# Substitutions in an antibody Fv against a TusA family sulfurtransferase

The target is a bacterial sulfurtransferase of the TusA family.

Target sequence: MSELPDAHVEWDAGRLGCGEVLVMLRSRMRRLAGGQVLKVTVRDLGAPEEMPAWCRMTRRRLLRADHPDYWIEQRQEP

Starting Fv, numbered sequentially along each chain: VH: EVQLVESGGGLIQPGGSLRLSCAASGFRVSHHPISWVRQAPGKGLEWVSVIDSNGSTYYADSVKGRFTISRDNSKNTLYLQMSSLRAEDTAVYYCARRFLFALMYWGQGTMVTVSS VL: DIQMTQSPFTLSASVGDRVTITCRASQSIYDFLNWYQQKPGKAPKLLIYAASILQSGVPSRFSGSESGTDFTLTISSLQPEDFATYYCQQGLSTPGTFGQGTKVEIK

All structures and outcomes here are computed predictions, not experimental measurements.

## Heavy-chain H32D and L100F

Heavy-chain H32, in CDR-H1, hydrogen-bonds to target E49 and E50. L100, in CDR-H3, binds target E50 through its backbone and rests on helical A53, W54 and M57. The mutant shows greatly reduced predicted binding. No reliable pose emerges, though an aspartate beside glutamates and a bulkier ring against the helix are both plausible liabilities.

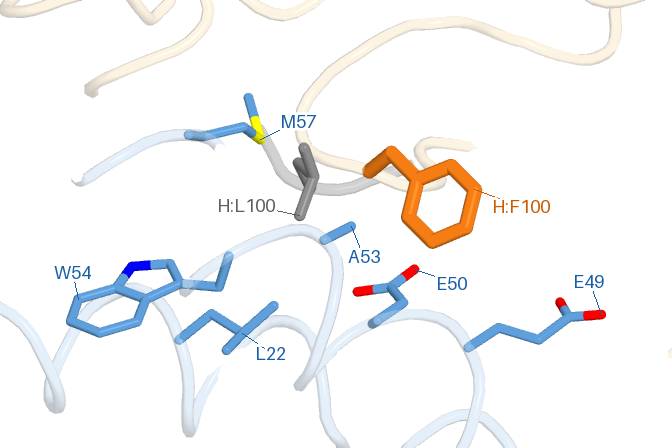
Heavy-chain L100F near target E50, A53, W54 and M57, with the old side chain gray, the new one orange and target residues blue. Here and below, any dashes link polar atoms that lie close in one sampled model; the text counts only contacts that most of the models share.

## Heavy-chain R97H and F99R

In CDR-H3, R97 forms a salt bridge with target E49, and F99 covers target E49, E50 and A53. Following these substitutions, the modelled complex is less stable. Its placement is uncertain, but an arginine at 99 apparently cannot replace what is given up.

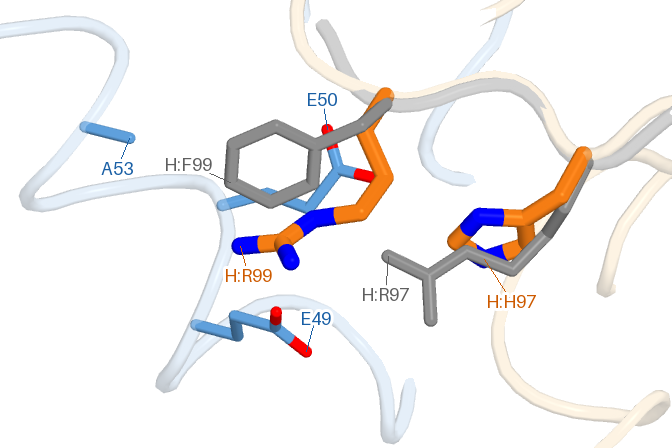
Heavy-chain R97H and F99R, overlaid on the parent's pose, beside target E49, E50 and A53.

## Heavy-chain D52E and light-chain D31E

Heavy-chain D52, in CDR-H2, touches target G17 and lies near the like charge of E20. Light-chain D31, in CDR-L1, pairs with target R26. Relative to the parent, the substitutions seem to favor complex formation, and both carry forward.

Heavy-chain E52 makes no lasting contact, while light-chain E31 keeps the salt bridge and also lies against R26. Light-chain L92 picks up target V23, although heavy-chain H32, S53 and N54 lose some contacts. Less repulsion and a longer reach could each contribute.

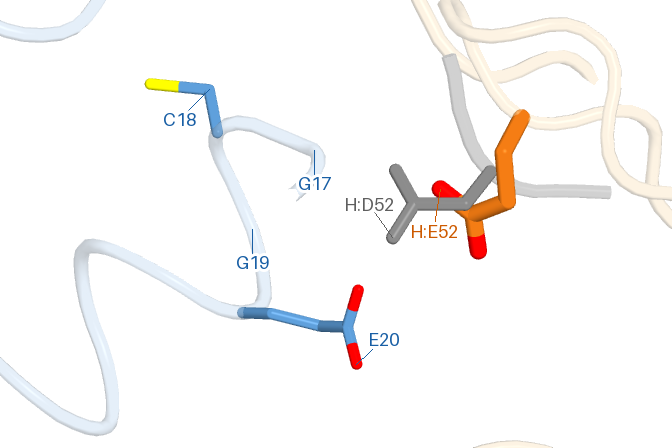
Heavy-chain D52E beside target G17, C18, G19 and E20.

## Heavy-chain F99M and light-chain Y30F

Heavy-chain F99 spans target E49, E50 and A53, while light-chain Y30 leans on target R26. The mutant is predicted to perform about on a par with the parent, which stays. Methionine still covers the glutamates and phenylalanine still meets R26, so the tyrosine hydroxyl looks dispensable.

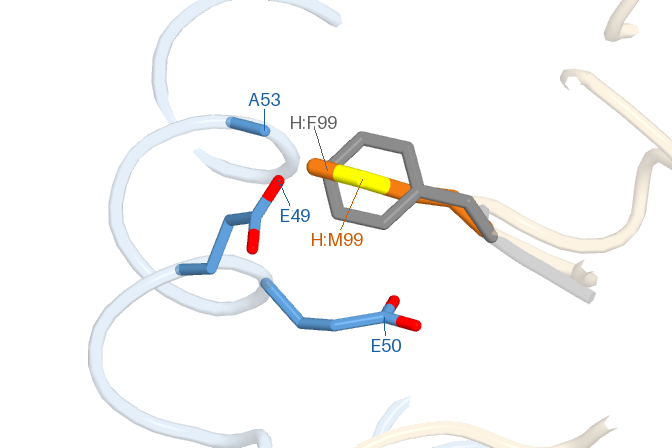
Heavy-chain F99M beside target E49, E50 and A53.

## Heavy-chain F99L and light-chain I53H

Heavy-chain F99 again starts on target E49, E50 and A53, and light-chain I53, in CDR-L2, touches target M57. Predicted recognition is better, and this mutant becomes the parent.

Leucine gives up A53, and histidine stays on M57. Heavy-chain L100 and light-chain A50 now also reach M57, and heavy-chain F101 meets target G19. The gain may come from this closer seating, which cannot be assigned to either substitution.

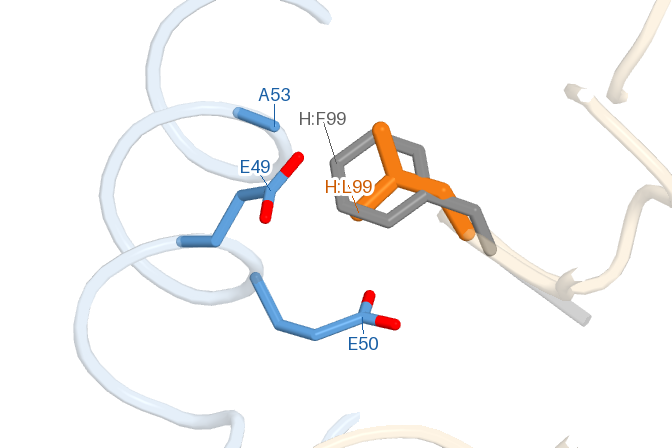
Heavy-chain F99L beside target E49, E50 and A53.

## Heavy-chain R97S and L100I

R97 supplies the salt bridge to target E49, and L100 lies across target A53, W54 and M57. Predicted binding after these substitutions is much weaker. Serine falls short of the target, and isoleucine keeps the backbone bond to E50 but packs only against A53. Charge pairing and hydrophobic burial probably both suffer.

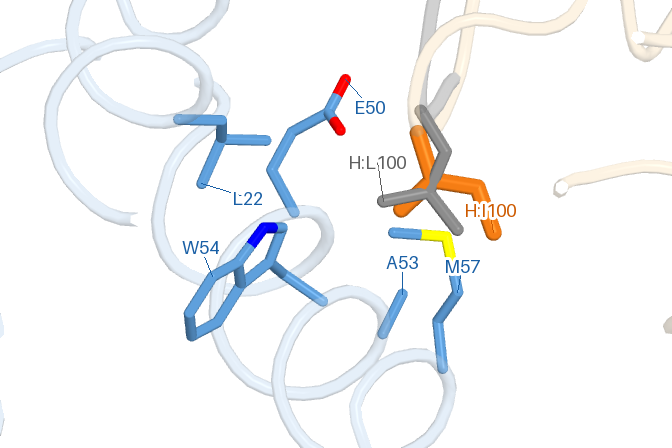
Heavy-chain L100I near target L22, E50, A53, W54 and M57.

## Heavy-chain S56A and light-chain S93T

Neither heavy-chain S56, in CDR-H2, nor light-chain S93, in CDR-L3, touches the target consistently. The mutant shows essentially unchanged predicted binding and is not kept. The replacements make no stable contacts either, which likely explains the indifference.

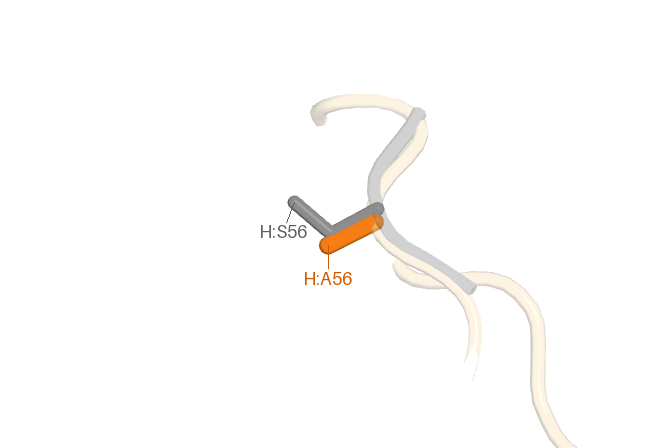
Heavy-chain S56A, with no target residue near enough to draw.

## Heavy-chain H31L and R97K

H31, in CDR-H1, sits on target loop residue L45 and shares a backbone hydrogen bond with G46, while R97 pairs with target E49. With these substitutions, the modelled complex is less stable. Leucine keeps L45 but loses the bond, and lysine retains the salt bridge. Either the missing bond or the loss of arginine's broader hydrogen-bonding head could be responsible.

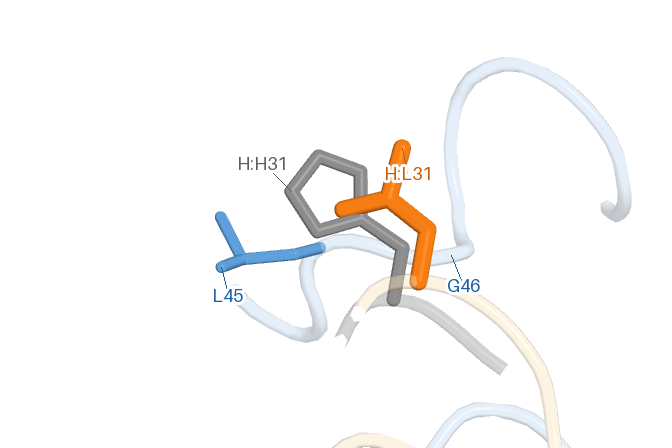
Heavy-chain H31L beside target L45 and G46.

## Heavy-chain R97E and light-chain Y49D

Heavy-chain R97 complements target E49, and light-chain Y49, a framework residue, rests against target M57. Relative to the parent, the pair seems to disfavor complex formation. E97 brings a like charge up to E49, and D49 only grazes the methionine. Repulsion and lost nonpolar cover presumably outweigh small packing gains in CDR-H3.

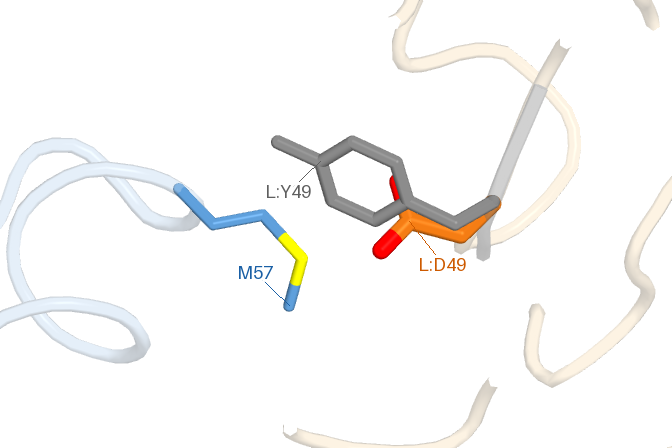
Light-chain Y49D beside target M57.

## Heavy-chain L99G and light-chain E31S

Heavy-chain L99 covers target E49 and E50, and light-chain E31 forms the salt bridge with target R26. The mutant is predicted to perform far worse than the parent. It has no dependable pose, perhaps because the substitutions strip side-chain support from both patches at once.

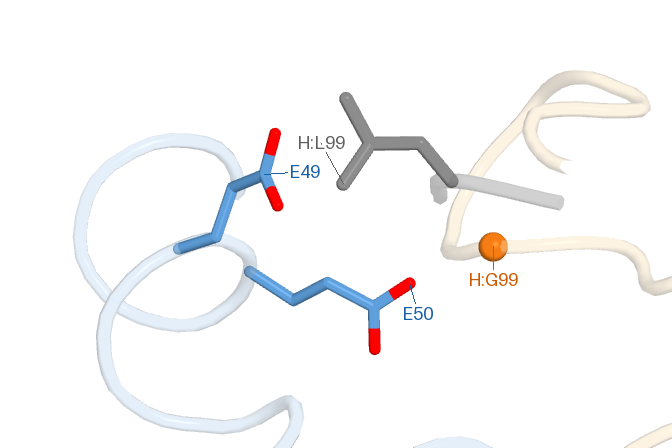
Heavy-chain L99G beside target E49 and E50.

## Heavy-chain R97H and L100A

R97 holds target E49, and L100 contacts target E50, A53, W54 and M57. Predicted recognition is poorer. Histidine makes no stable contact, and the pose shifts: alanine keeps the backbone bond and touches W54 and M57, but heavy-chain L99 leaves the glutamates. The original pair may help hold CDR-H3 in register.

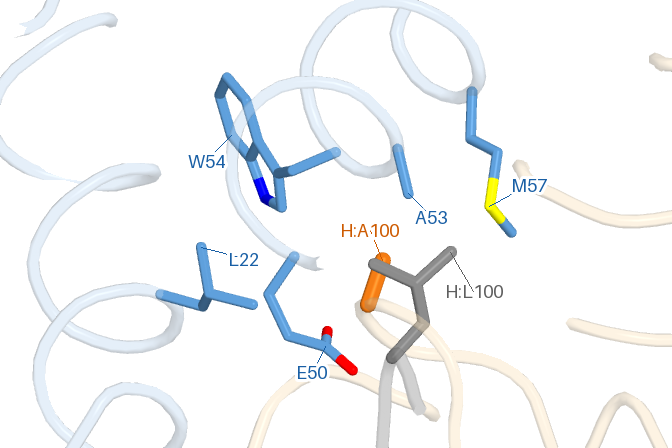
Heavy-chain L100A near target L22, E50, A53, W54 and M57.

## Heavy-chain L99D and light-chain Y30L

Heavy-chain L99 lies over target E49 and E50, and light-chain Y30 lies against target R26. Computed binding after the substitutions is weaker. L30 still touches R26, whereas D99 trades packing for a like charge near E50, the likelier cause. Heavy-chain N54 gains hydrogen bonds to target R15 and D44, but heavy-chain H31 loses its bond to G46.

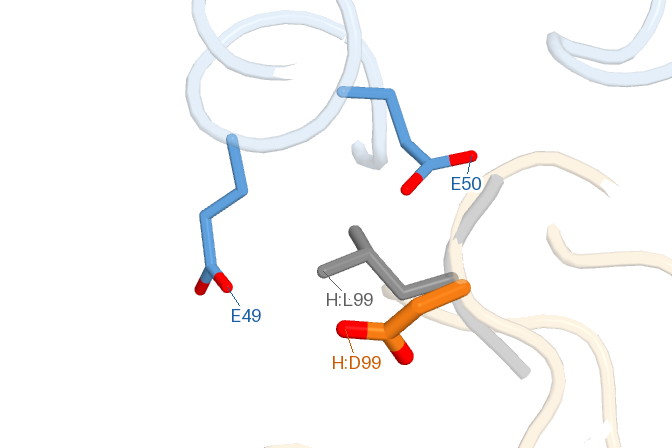
Heavy-chain L99D beside target E49 and E50.

## Heavy-chain S53T and light-chain Y30R

Heavy-chain S53, in CDR-H2, hydrogen-bonds to target D44, and light-chain Y30 contacts target R26. The mutant shows roughly unchanged predicted binding, so the parent stays. Threonine merely touches D44, and arginine bonds to the backbone of target V23. That new bond may offset the packing that light-chain E31 and F32 lose on R26.

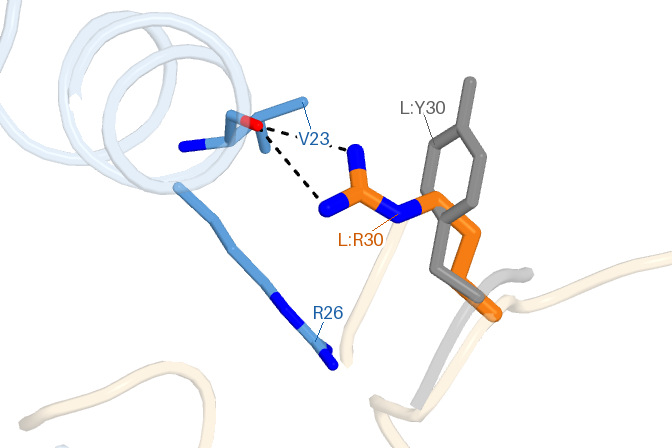
Light-chain Y30R beside target V23 and R26.

## Heavy-chain S53G and F101I

S53 bonds to target D44, while F101, in CDR-H3, covers target G19, L22 and V23 on a helix. Following these substitutions, the modelled complex is less stable. Neither replacement stays in contact. Glycine has no hydroxyl to offer, and isoleucine, branching close to the backbone, may be poorly shaped to reach the patch.

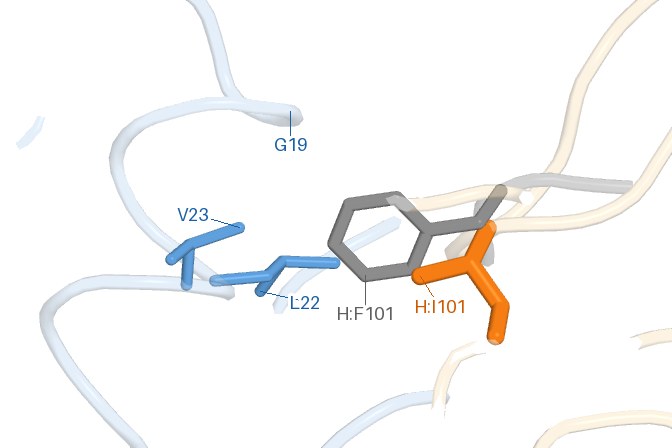
Heavy-chain F101I near target G19, L22 and V23.

## Heavy-chain L100F and light-chain Y30M

Heavy-chain L100 sits on target A53, W54 and M57, and light-chain Y30 on target R26. Relative to the parent, the pair seems to strongly disfavor complex formation. F100 loses M57 but keeps the other contacts, and M30 still meets R26. These modest changes do not explain so large a drop, although L100F also appeared in the very poor first mutant.

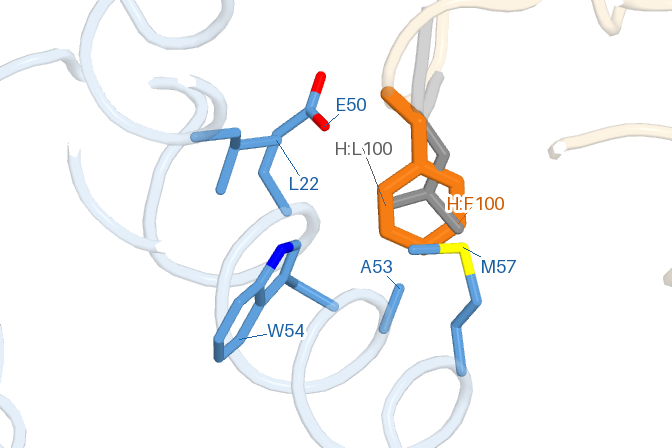
Heavy-chain L100F near target L22, E50, A53, W54 and M57.

## Light-chain E31D and H53Y

E31 both packs and pairs with target R26, and H53 touches target M57. The mutant is predicted to perform far worse than the parent. Tyrosine keeps M57 and aspartate keeps the salt bridge, but light-chain positions 30, 31 and 32 all stop packing on R26. Glutamate's extra length may support that cluster, though the bulkier tyrosine could also disturb it.

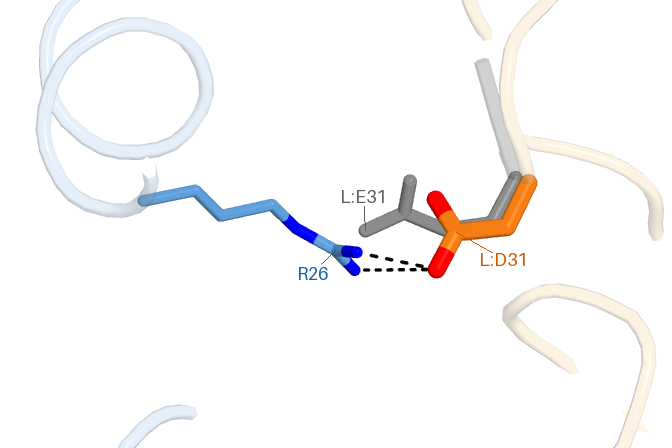
Light-chain E31D beside target R26.

## Heavy-chain L99F and F101L

L99 contacts target E49 and E50, and F101 contacts target G19, L22 and V23. Predicted recognition is better, and both substitutions are kept.

The restored F99 regains A53, and L101 holds the whole patch that isoleucine missed, although heavy-chain L100 lets go of M57. Since F99 was earlier replaced in an improved mutant, its value may depend on its neighbors.

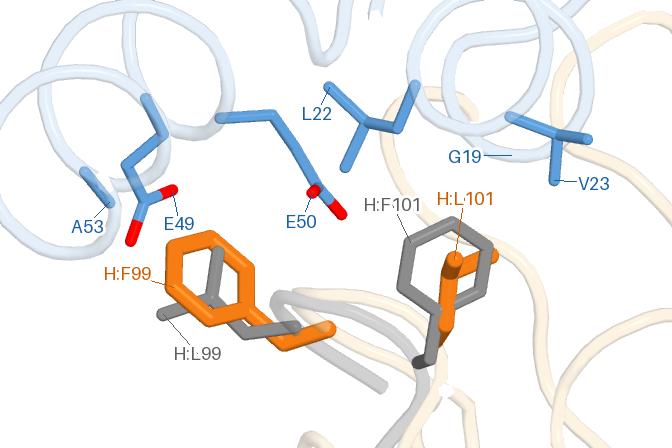
Heavy-chain L99F and F101L near target G19, L22, V23, E49, E50 and A53.

## The resulting design and what the target wants

This last mutant is the best overall, with a confidently modelled interface and far better predicted binding than the start. It carries heavy-chain D52E and F101L and light-chain D31E and I53H.

Final Fv: VH: EVQLVESGGGLIQPGGSLRLSCAASGFRVSHHPISWVRQAPGKGLEWVSVIESNGSTYYADSVKGRFTISRDNSKNTLYLQMSSLRAEDTAVYYCARRFLLALMYWGQGTMVTVSS VL: DIQMTQSPFTLSASVGDRVTITCRASQSIYEFLNWYQQKPGKAPKLLIYAASHLQSGVPSRFSGSESGTDFTLTISSLQPEDFATYYCQQGLSTPGTFGQGTKVEIK

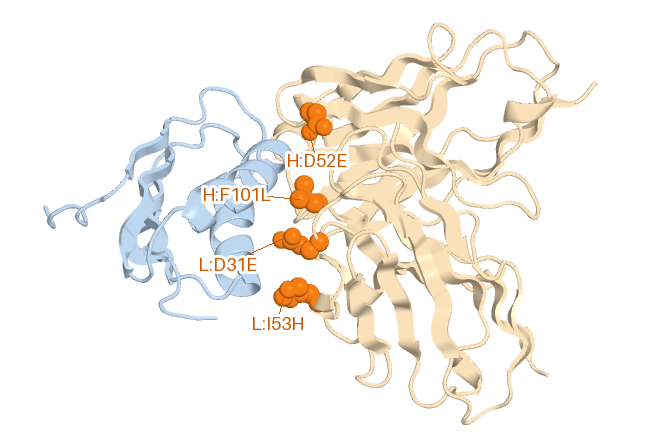
The final complex, with the target pale blue, the binder pale orange and side chains that differ from the start as orange spheres.

The predictions favor a heavy-chain CDR-H3 with arginine at 97 for target E49, a sizeable nonpolar residue at 99 over E49 and E50, leucine at 100 against A53 and W54, and leucine at 101 on G19, L22 and V23. Heavy-chain H31, H32 and S53 add hydrogen bonds to target G46, E49 and D44.

On the light chain, they favor glutamate at 31, flanked by aromatic residues, around target R26, with Y49, A50 and H53 covering target M57.

They argue against acidic residues facing target E49, E50 or M57, against replacing heavy-chain R97 or L100, against isoleucine at heavy-chain 101, and against shortening light-chain E31. Because every substitution came with a partner, these preferences remain inferences from pairs.